Designing a minibinder for a redoxin from Pseudomonadota

Target redoxin: MDRKSNRQVLCLFATRRIPFQMLKKIRLSFVCLMLGLLMACDYATDEMSNATDSNALAQYQKLAAPGDWLLINYWAEWCPSCVEEIPELNEVHRQAGVSVVAVNYDLAEKSVLDKQATRMGIEYRVIDHDPARDLGYERPMALPTTIVIDPSGKVVKYLFGDQTKASILQTIRSLQNTAFSETD

Starting minibinder: MRERLRRVLLRLFRNGRPQYMRIRGQPVYVEIGRYRVGDRIFYHESSSEEDADALAREILRRAAQ

Folding the sequences together gives this model.
Amino acid sequence: MDRKSNRQVLCLFATRRIPFQMLKKIRLSFVCLMLGLLMACDYATDEMSNATDSNALAQYQKLAAPGDWLLINYWAEWCPSCVEEIPELNEVHRQAGVSVVAVNYDLAEKSVLDKQATRMGIEYRVIDHDPARDLGYERPMALPTTIVIDPSGKVVKYLFGDQTKASILQTIRSLQNTAFSETD
Amino acid sequence: MRERLRRVLLRLFRNGRPQYMRIRGQPVYVEIGRYRVGDRIFYHESSSEEDADALAREILRRAAQ
């Protein structure tokens, strides 16, 4: 809401807060349309179409190795199925091509989270904030839930309930086959 | 809240897997036949989509107590 809309308006009138009175009288639409379209379209088109995608891509790049599928796993220490799936997620974390990031559902302070992760045997990255808004998905209500994000930073699937290494890798392969079939 | 919980309960009814969440600061565990809010256990006979909204309302009411 707060980002590109405001700058788009300012970009359309780049550098000029006060147009000529003559320009307004002649129907600024002629000159503004031609010059504004050229200047605003050049800047706005490139910036606007990529800026929203760029923000989500930038967040993906902070969380995943380049080219990796990104899994955002929501967990809590009080959630039995979350604890039971940790060894399976450790195995996924060891796979090439997949980054696993855990989000503690209670958003505990980082030092507390690090102690919990060590105690629980989590080998993948644990973060102390919820990336849902930046990545463009809805924070899940039930645990465990794993959000699947493709290498372009696009959210492509919610995996509800505990998962296994096999179920996750099969899901990724299925998503890869569907996407490549449509393009290839 | 109630609509989101209803969708969670639909998943429970479809696959039988327990659902875990936190509602009003309390862990909530929902299974076929029973649910727990904090340390309190309650029983229910809900098993289908038609029951999901009523069960969601009941769980939210218990979590508010």

All structures and outcomes here come from computer prediction, and none has been tested by experiment.

1. Q: What happens when the binder receives R11S in its first helix and R17G in the following loop? A: Predicted binding is about the same. Ser11 rests against the target's Phe160, as Arg11 does, while Gly17 gives up the hydrogen bond from Arg17 to the backbone of the target's Asp162. Neither arginine seems essential here, although one swap could be masking the other. The starting design remains the parent sequence.

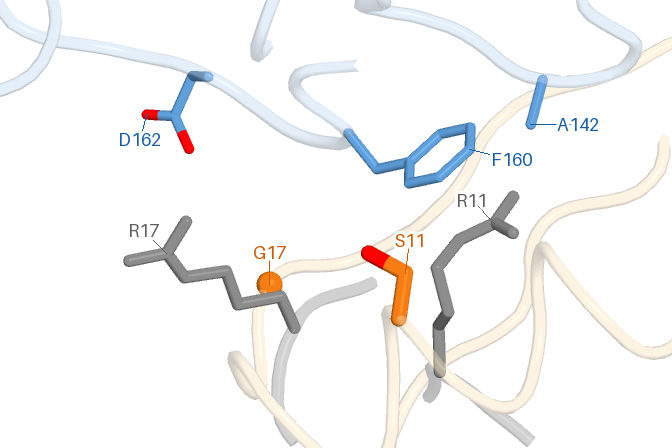
R11S and R17G near the target's Ala142, Phe160 and Asp162, with old side chains in gray, new ones in orange and target residues in blue. In every panel, a dashed line is a polar contact in that particular model; only those that persist from model to model count as bonds in the text.

2. Q: How does the binder fare with L5W in the first helix and R17N in the loop? A: The pair is computed to be very unfavorable, and is dropped. In the parent sequence, Leu5 lies against the target's Met141 and Arg17 bonds to the backbone of Asp162. The variant cannot be placed reliably, so its contacts are unknown. Since position 17 has already accepted glycine, the bulky tryptophan is the likelier cause, but this step cannot separate the two.

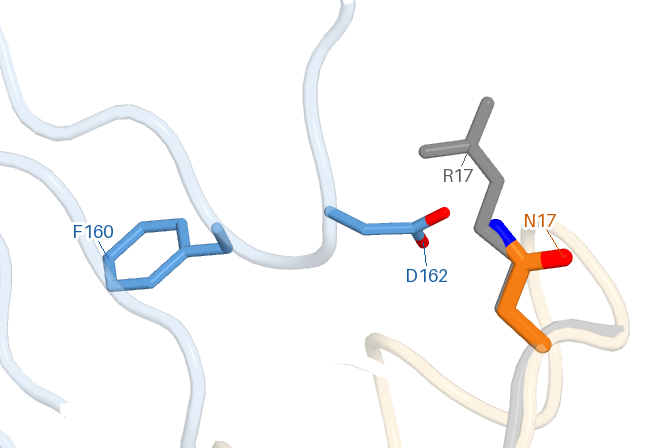
R17N beside the target's Phe160 and Asp162, with the variant overlaid on the parent's pose.

3. Q: What does L5K do on its own? A: It makes predicted binding much weaker, and no dependable binding arrangement emerges. Leucine offers a branched, nonpolar surface to the greasy side chain of the target's Met141. Lysine brings a charge that prefers water, which probably suits this spot poorly. Leu5 stays.

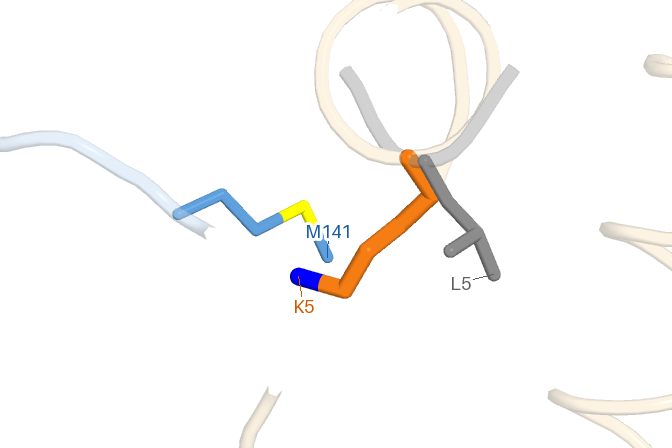
L5K next to the target's Met141, with the variant superimposed on the parent's pose.

4. Q: What follows from R11Q in the first helix together with A63V in the second? A: Predicted binding is much stronger. Gln11 keeps the contact with the target's Phe160, and position 63 makes no lasting target contact as either alanine or valine. Nearby, the binder's Asn15 gains a hydrogen bond to the backbone of Phe160, and Arg17 settles against the target's Gly161 and Asp162. The binder's Tyr29 loses its bond to the backbone of the target's Trp78. A shorter, neutral residue at 11 may let its neighbors approach more closely, though Val63 could also contribute. Both swaps enter the parent sequence.

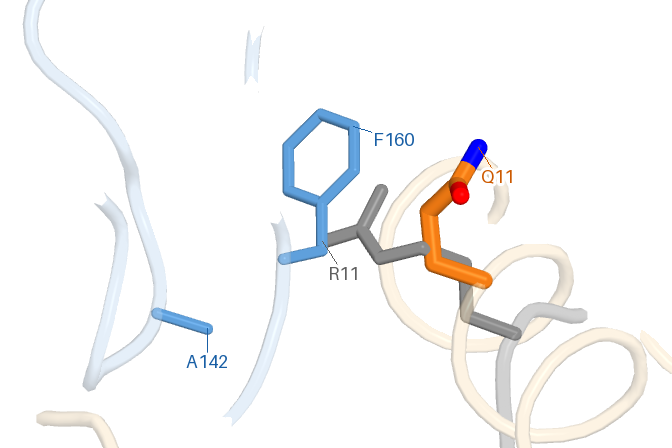
R11Q with the target's Ala142 and Phe160.

5. Q: What is the effect of I23T, in the binder's first strand? A: This swap is computed to be highly unfavorable. Ile23 is one of several binder residues gathered around the target's Met141, and with threonine the prediction finds no trustworthy pose. Threonine is branched like isoleucine but smaller and more polar, so the likely problem is a loss of hydrophobic cover for the methionine. The parent sequence keeps Ile23.

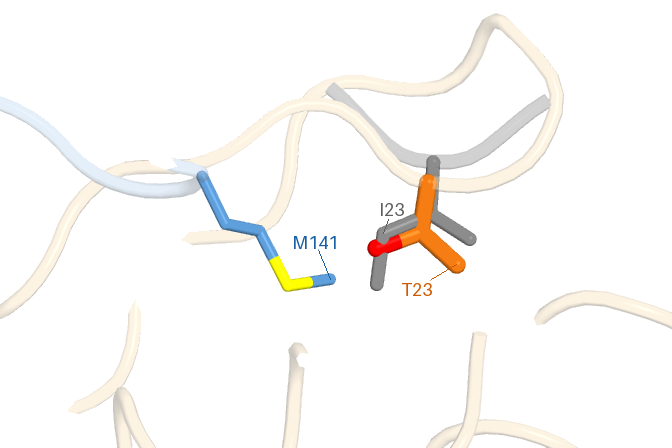
I23T beside the target's Met141, with the variant laid over the parent's pose.

6. Q: And if the binder takes R17M and I23R together? A: Predicted binding is far weaker, so neither is kept. The swaps replace Arg17, which touches the target's Gly161 and bonds to the backbone of Asp162, and Ile23, which touches Met141. The variant's placement is too uncertain to read contacts from. Methionine's side chain cannot supply that hydrogen bond, and arginine brings charge to a nonpolar cluster. The second explanation agrees with step 5, but both may apply.

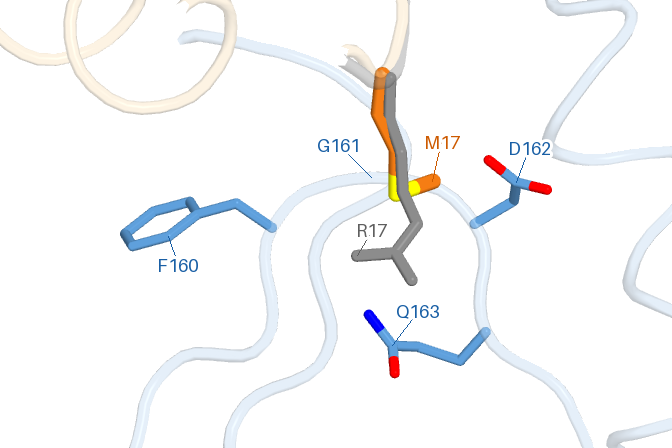
R17M near the target's Phe160, Gly161, Asp162 and Gln163, with the variant overlaid on the parent's pose.

7. Q: Where does Q11R lead when combined with M21I in the binder's first strand? A: The combination is computed to be strongly unfavorable. Arg11 still meets the target's Phe160, and Ile21 meets Met141 and Ala142, as Met21 does. The differences lie elsewhere: the binder's Asn15 loses its bond to Phe160, and Arg17 no longer lies against Gly161 and Asp162, while Pro27 and Tyr29 pick up contacts with the target's Trp78. This largely reverses the contact changes of step 4, and the variant is set aside.

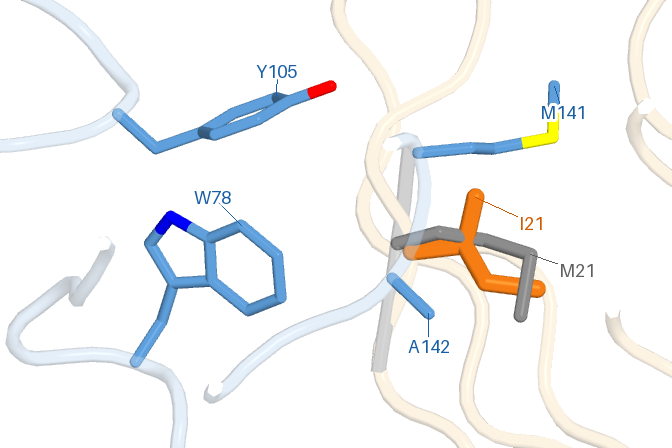
M21I among the target's Trp78, Tyr105, Met141 and Ala142.

8. Q: How does Q11R perform alongside M21V? A: Again predicted binding is much weaker, and the parent sequence stands. Val21 reaches the target's Met141 and Ala142, and Arg11 reaches Phe160. The binder's Asn15 and Arg17 lose the same contacts as in step 7, and gains at the target's Trp78 and Asp106 do not compensate. The shared Arg11 is a plausible cause. However, both steps also exchange flexible methionine for a stiffer, branched residue, so position 21 may be partly responsible.

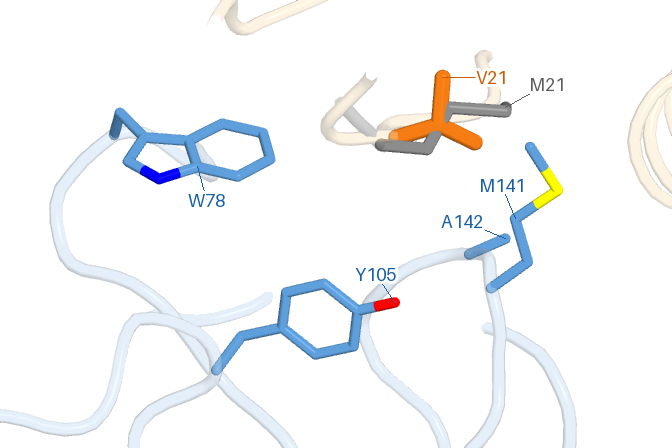
M21V among the target's Trp78, Tyr105, Met141 and Ala142.

9. Q: What comes of R4Q in the first helix with R22E in the first strand? A: Predicted binding becomes far weaker, with no credible pose, and both swaps are discarded. The binder's Arg4 forms a salt bridge with the target's Glu138, bonds to the backbone of Arg139 and touches Met141. Its Arg22 pairs with the target's Asp106 and contacts Trp78 and Tyr105. Glutamine removes one positive charge and glutamate reverses the other. Losing both salt bridges could explain the result, though their separate worth is unknown.

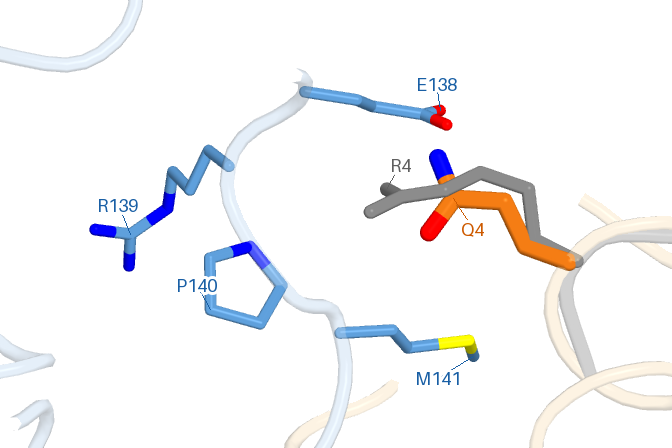
R4Q by the target's Glu138, Arg139, Pro140 and Met141, with the variant superimposed on the parent's pose.

10. Q: What does the single loop swap R17E do? A: It is computed to be unfavorable. Arg17 lies along the target's Gly161 and Asp162 and donates a hydrogen bond to the backbone there. Glu17 instead puts a negative charge close to Asp162. Given that glycine is tolerated in step 1, repulsion may matter more than the missing bond. Arg17 is retained.

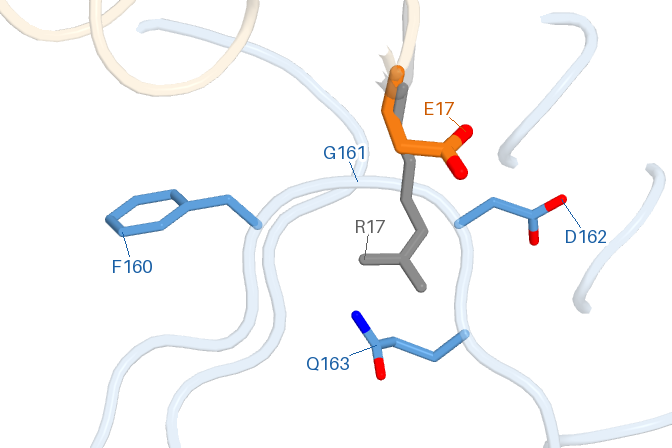
R17E with the target's Phe160, Gly161, Asp162 and Gln163.

11. Q: How does the first helix respond to L5S? A: Predicted binding is much weaker, and the binder has no well-defined position on the target. Serine is small and polar, so it probably cannot replace leucine's contact with the target's Met141. With lysine also unfavorable on its own, a nonpolar side chain appears necessary here, and the parent sequence keeps Leu5.

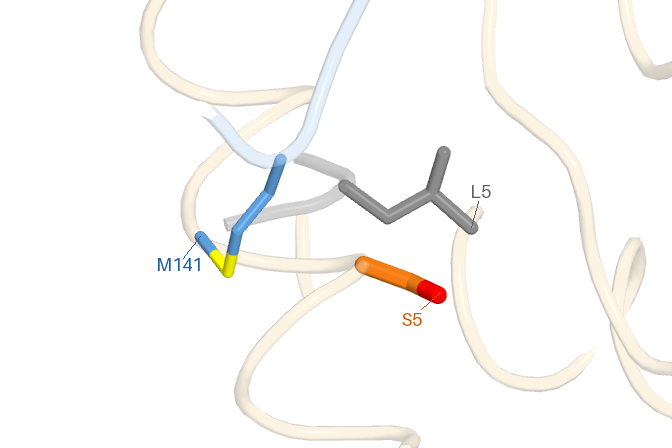
L5S next to the target's Met141.

12. Q: What happens with Q11N and R22K? A: The pair is computed to be favorable, and both swaps are carried forward. Asn11 touches the target's Phe160, like Gln11. Lys22 preserves all of Arg22's interactions: the salt bridge with the target's Asp106, the contacts with Trp78 and Tyr105, and a backbone hydrogen bond to Tyr105. Each swap trims a side chain while keeping its chemical character. The unchanged contacts do not explain the gain, and neither swap can claim it alone.

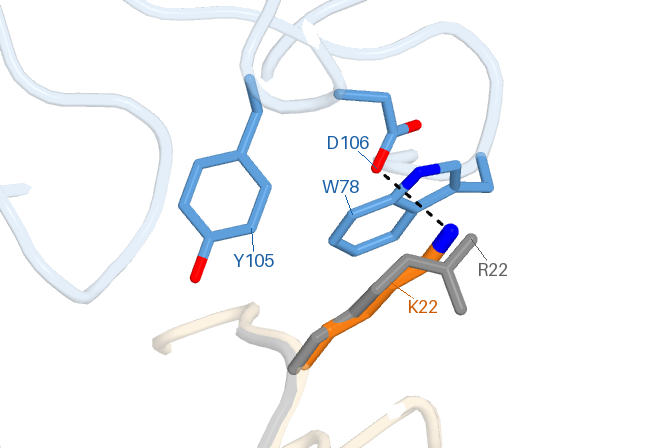
R22K with the target's Trp78, Tyr105 and Asp106.

13. Q: What is the result of L5I with K22V? A: Predicted binding is far weaker, and the variant, which has no reliable pose, is dropped. Valine cannot reproduce Lys22's salt bridge with the target's Asp106. Isoleucine is as nonpolar as leucine, but it branches closer to the backbone, which may suit the helix or the contact with the target's Met141 less well. Either swap could account for the loss.

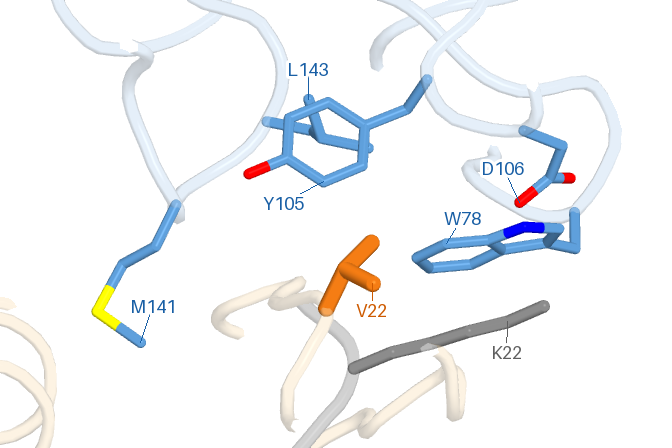
K22V near the target's Trp78, Tyr105, Asp106, Met141 and Leu143.

14. Q: What about P27I, in the binder's second strand? A: Predicted binding is stronger. In the parent sequence, Pro27 has no consistent target contact, whereas Ile27 rests on the target's Trp78. A larger hydrophobic side chain against that aromatic ring is the likely benefit, and isoleucine also suits a strand better than proline does. The gain comes even though the binder's Lys22 loses its contacts with the target's Tyr105, and its Tyr20 no longer packs against the target's Leu143. Ile27 joins the parent sequence.

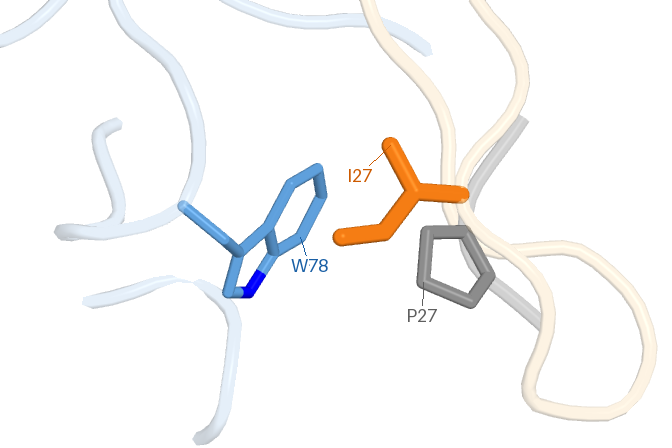
P27I beside the target's Trp78.

15. Q: How do N11Q and N15V, both in the first helix, affect the binder? A: Together they are computed to be unfavorable. Gln11 maintains contact with the target's Phe160, but Val15 only grazes that residue and cannot make Asn15's hydrogen bond to its backbone. New contacts from the binder's Tyr20 to the target's Ser81 and Leu143 do not make up the difference. The lost bond is a plausible cause, although N11Q also undoes part of step 12. Neither swap is kept.

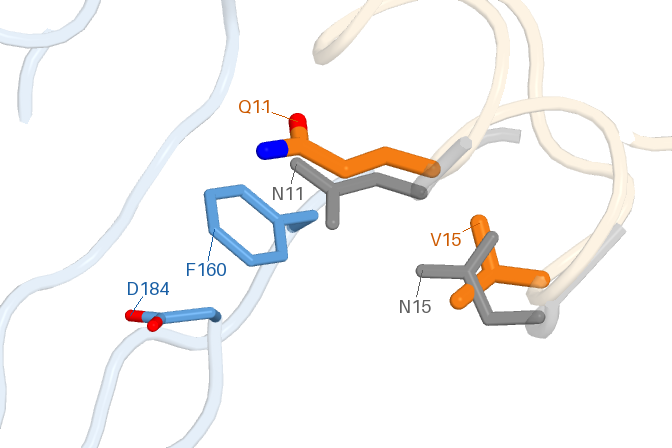
N11Q and N15V with the target's Phe160 and Asp184.

The best design is the one from step 14. It carries R11N, R22K, P27I and A63V, and its predicted binding is much stronger than that of the starting design, with a confidently modelled interface.

Its sequence: MRERLRRVLLNLFRNGRPQYMKIRGQIVYVEIGRYRVGDRIFYHESSSEEDADALAREILRRVAQ

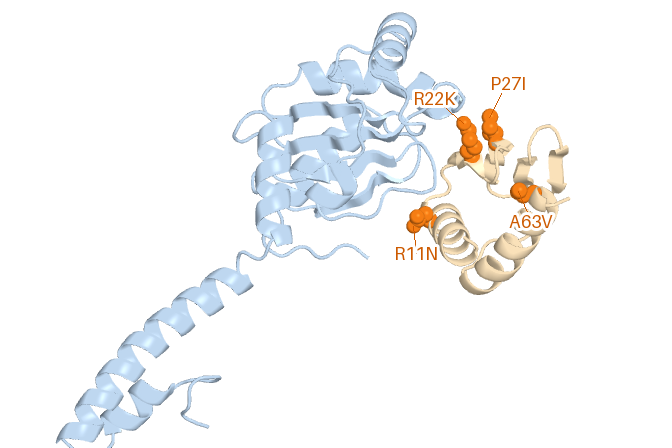
The whole final complex, with the target in pale blue, the binder in pale orange and the side chains that differ from the start as orange spheres.

What does this target want from a binder? Above all, the predictions favor nonpolar cover for its Met141 and Ala142, supplied by the binder's Met1, Leu5, Val8, Met21 and Ile23. Leucine at 5 and isoleucine at 23 fare better than the polar or charged alternatives tried. A hydrophobic residue at binder position 27 is favored against the target's Trp78.

Around this core, the predictions favor positive charges at binder positions 4 and 22, facing the target's Glu138 and Asp106. Beside the target's Phe160, they lean toward a compact neutral amide at 11 rather than arginine, and a hydrogen-bonding asparagine at 15, though these preferences come from paired swaps. The binder's Gln19 and Tyr20 bond to the backbone of the target's Pro144 and Leu143, respectively, but are never varied. The features to avoid, by these predictions, are polarity against Met141, loss of the salt bridges, and a negative charge at binder position 17, next to the target's Asp162.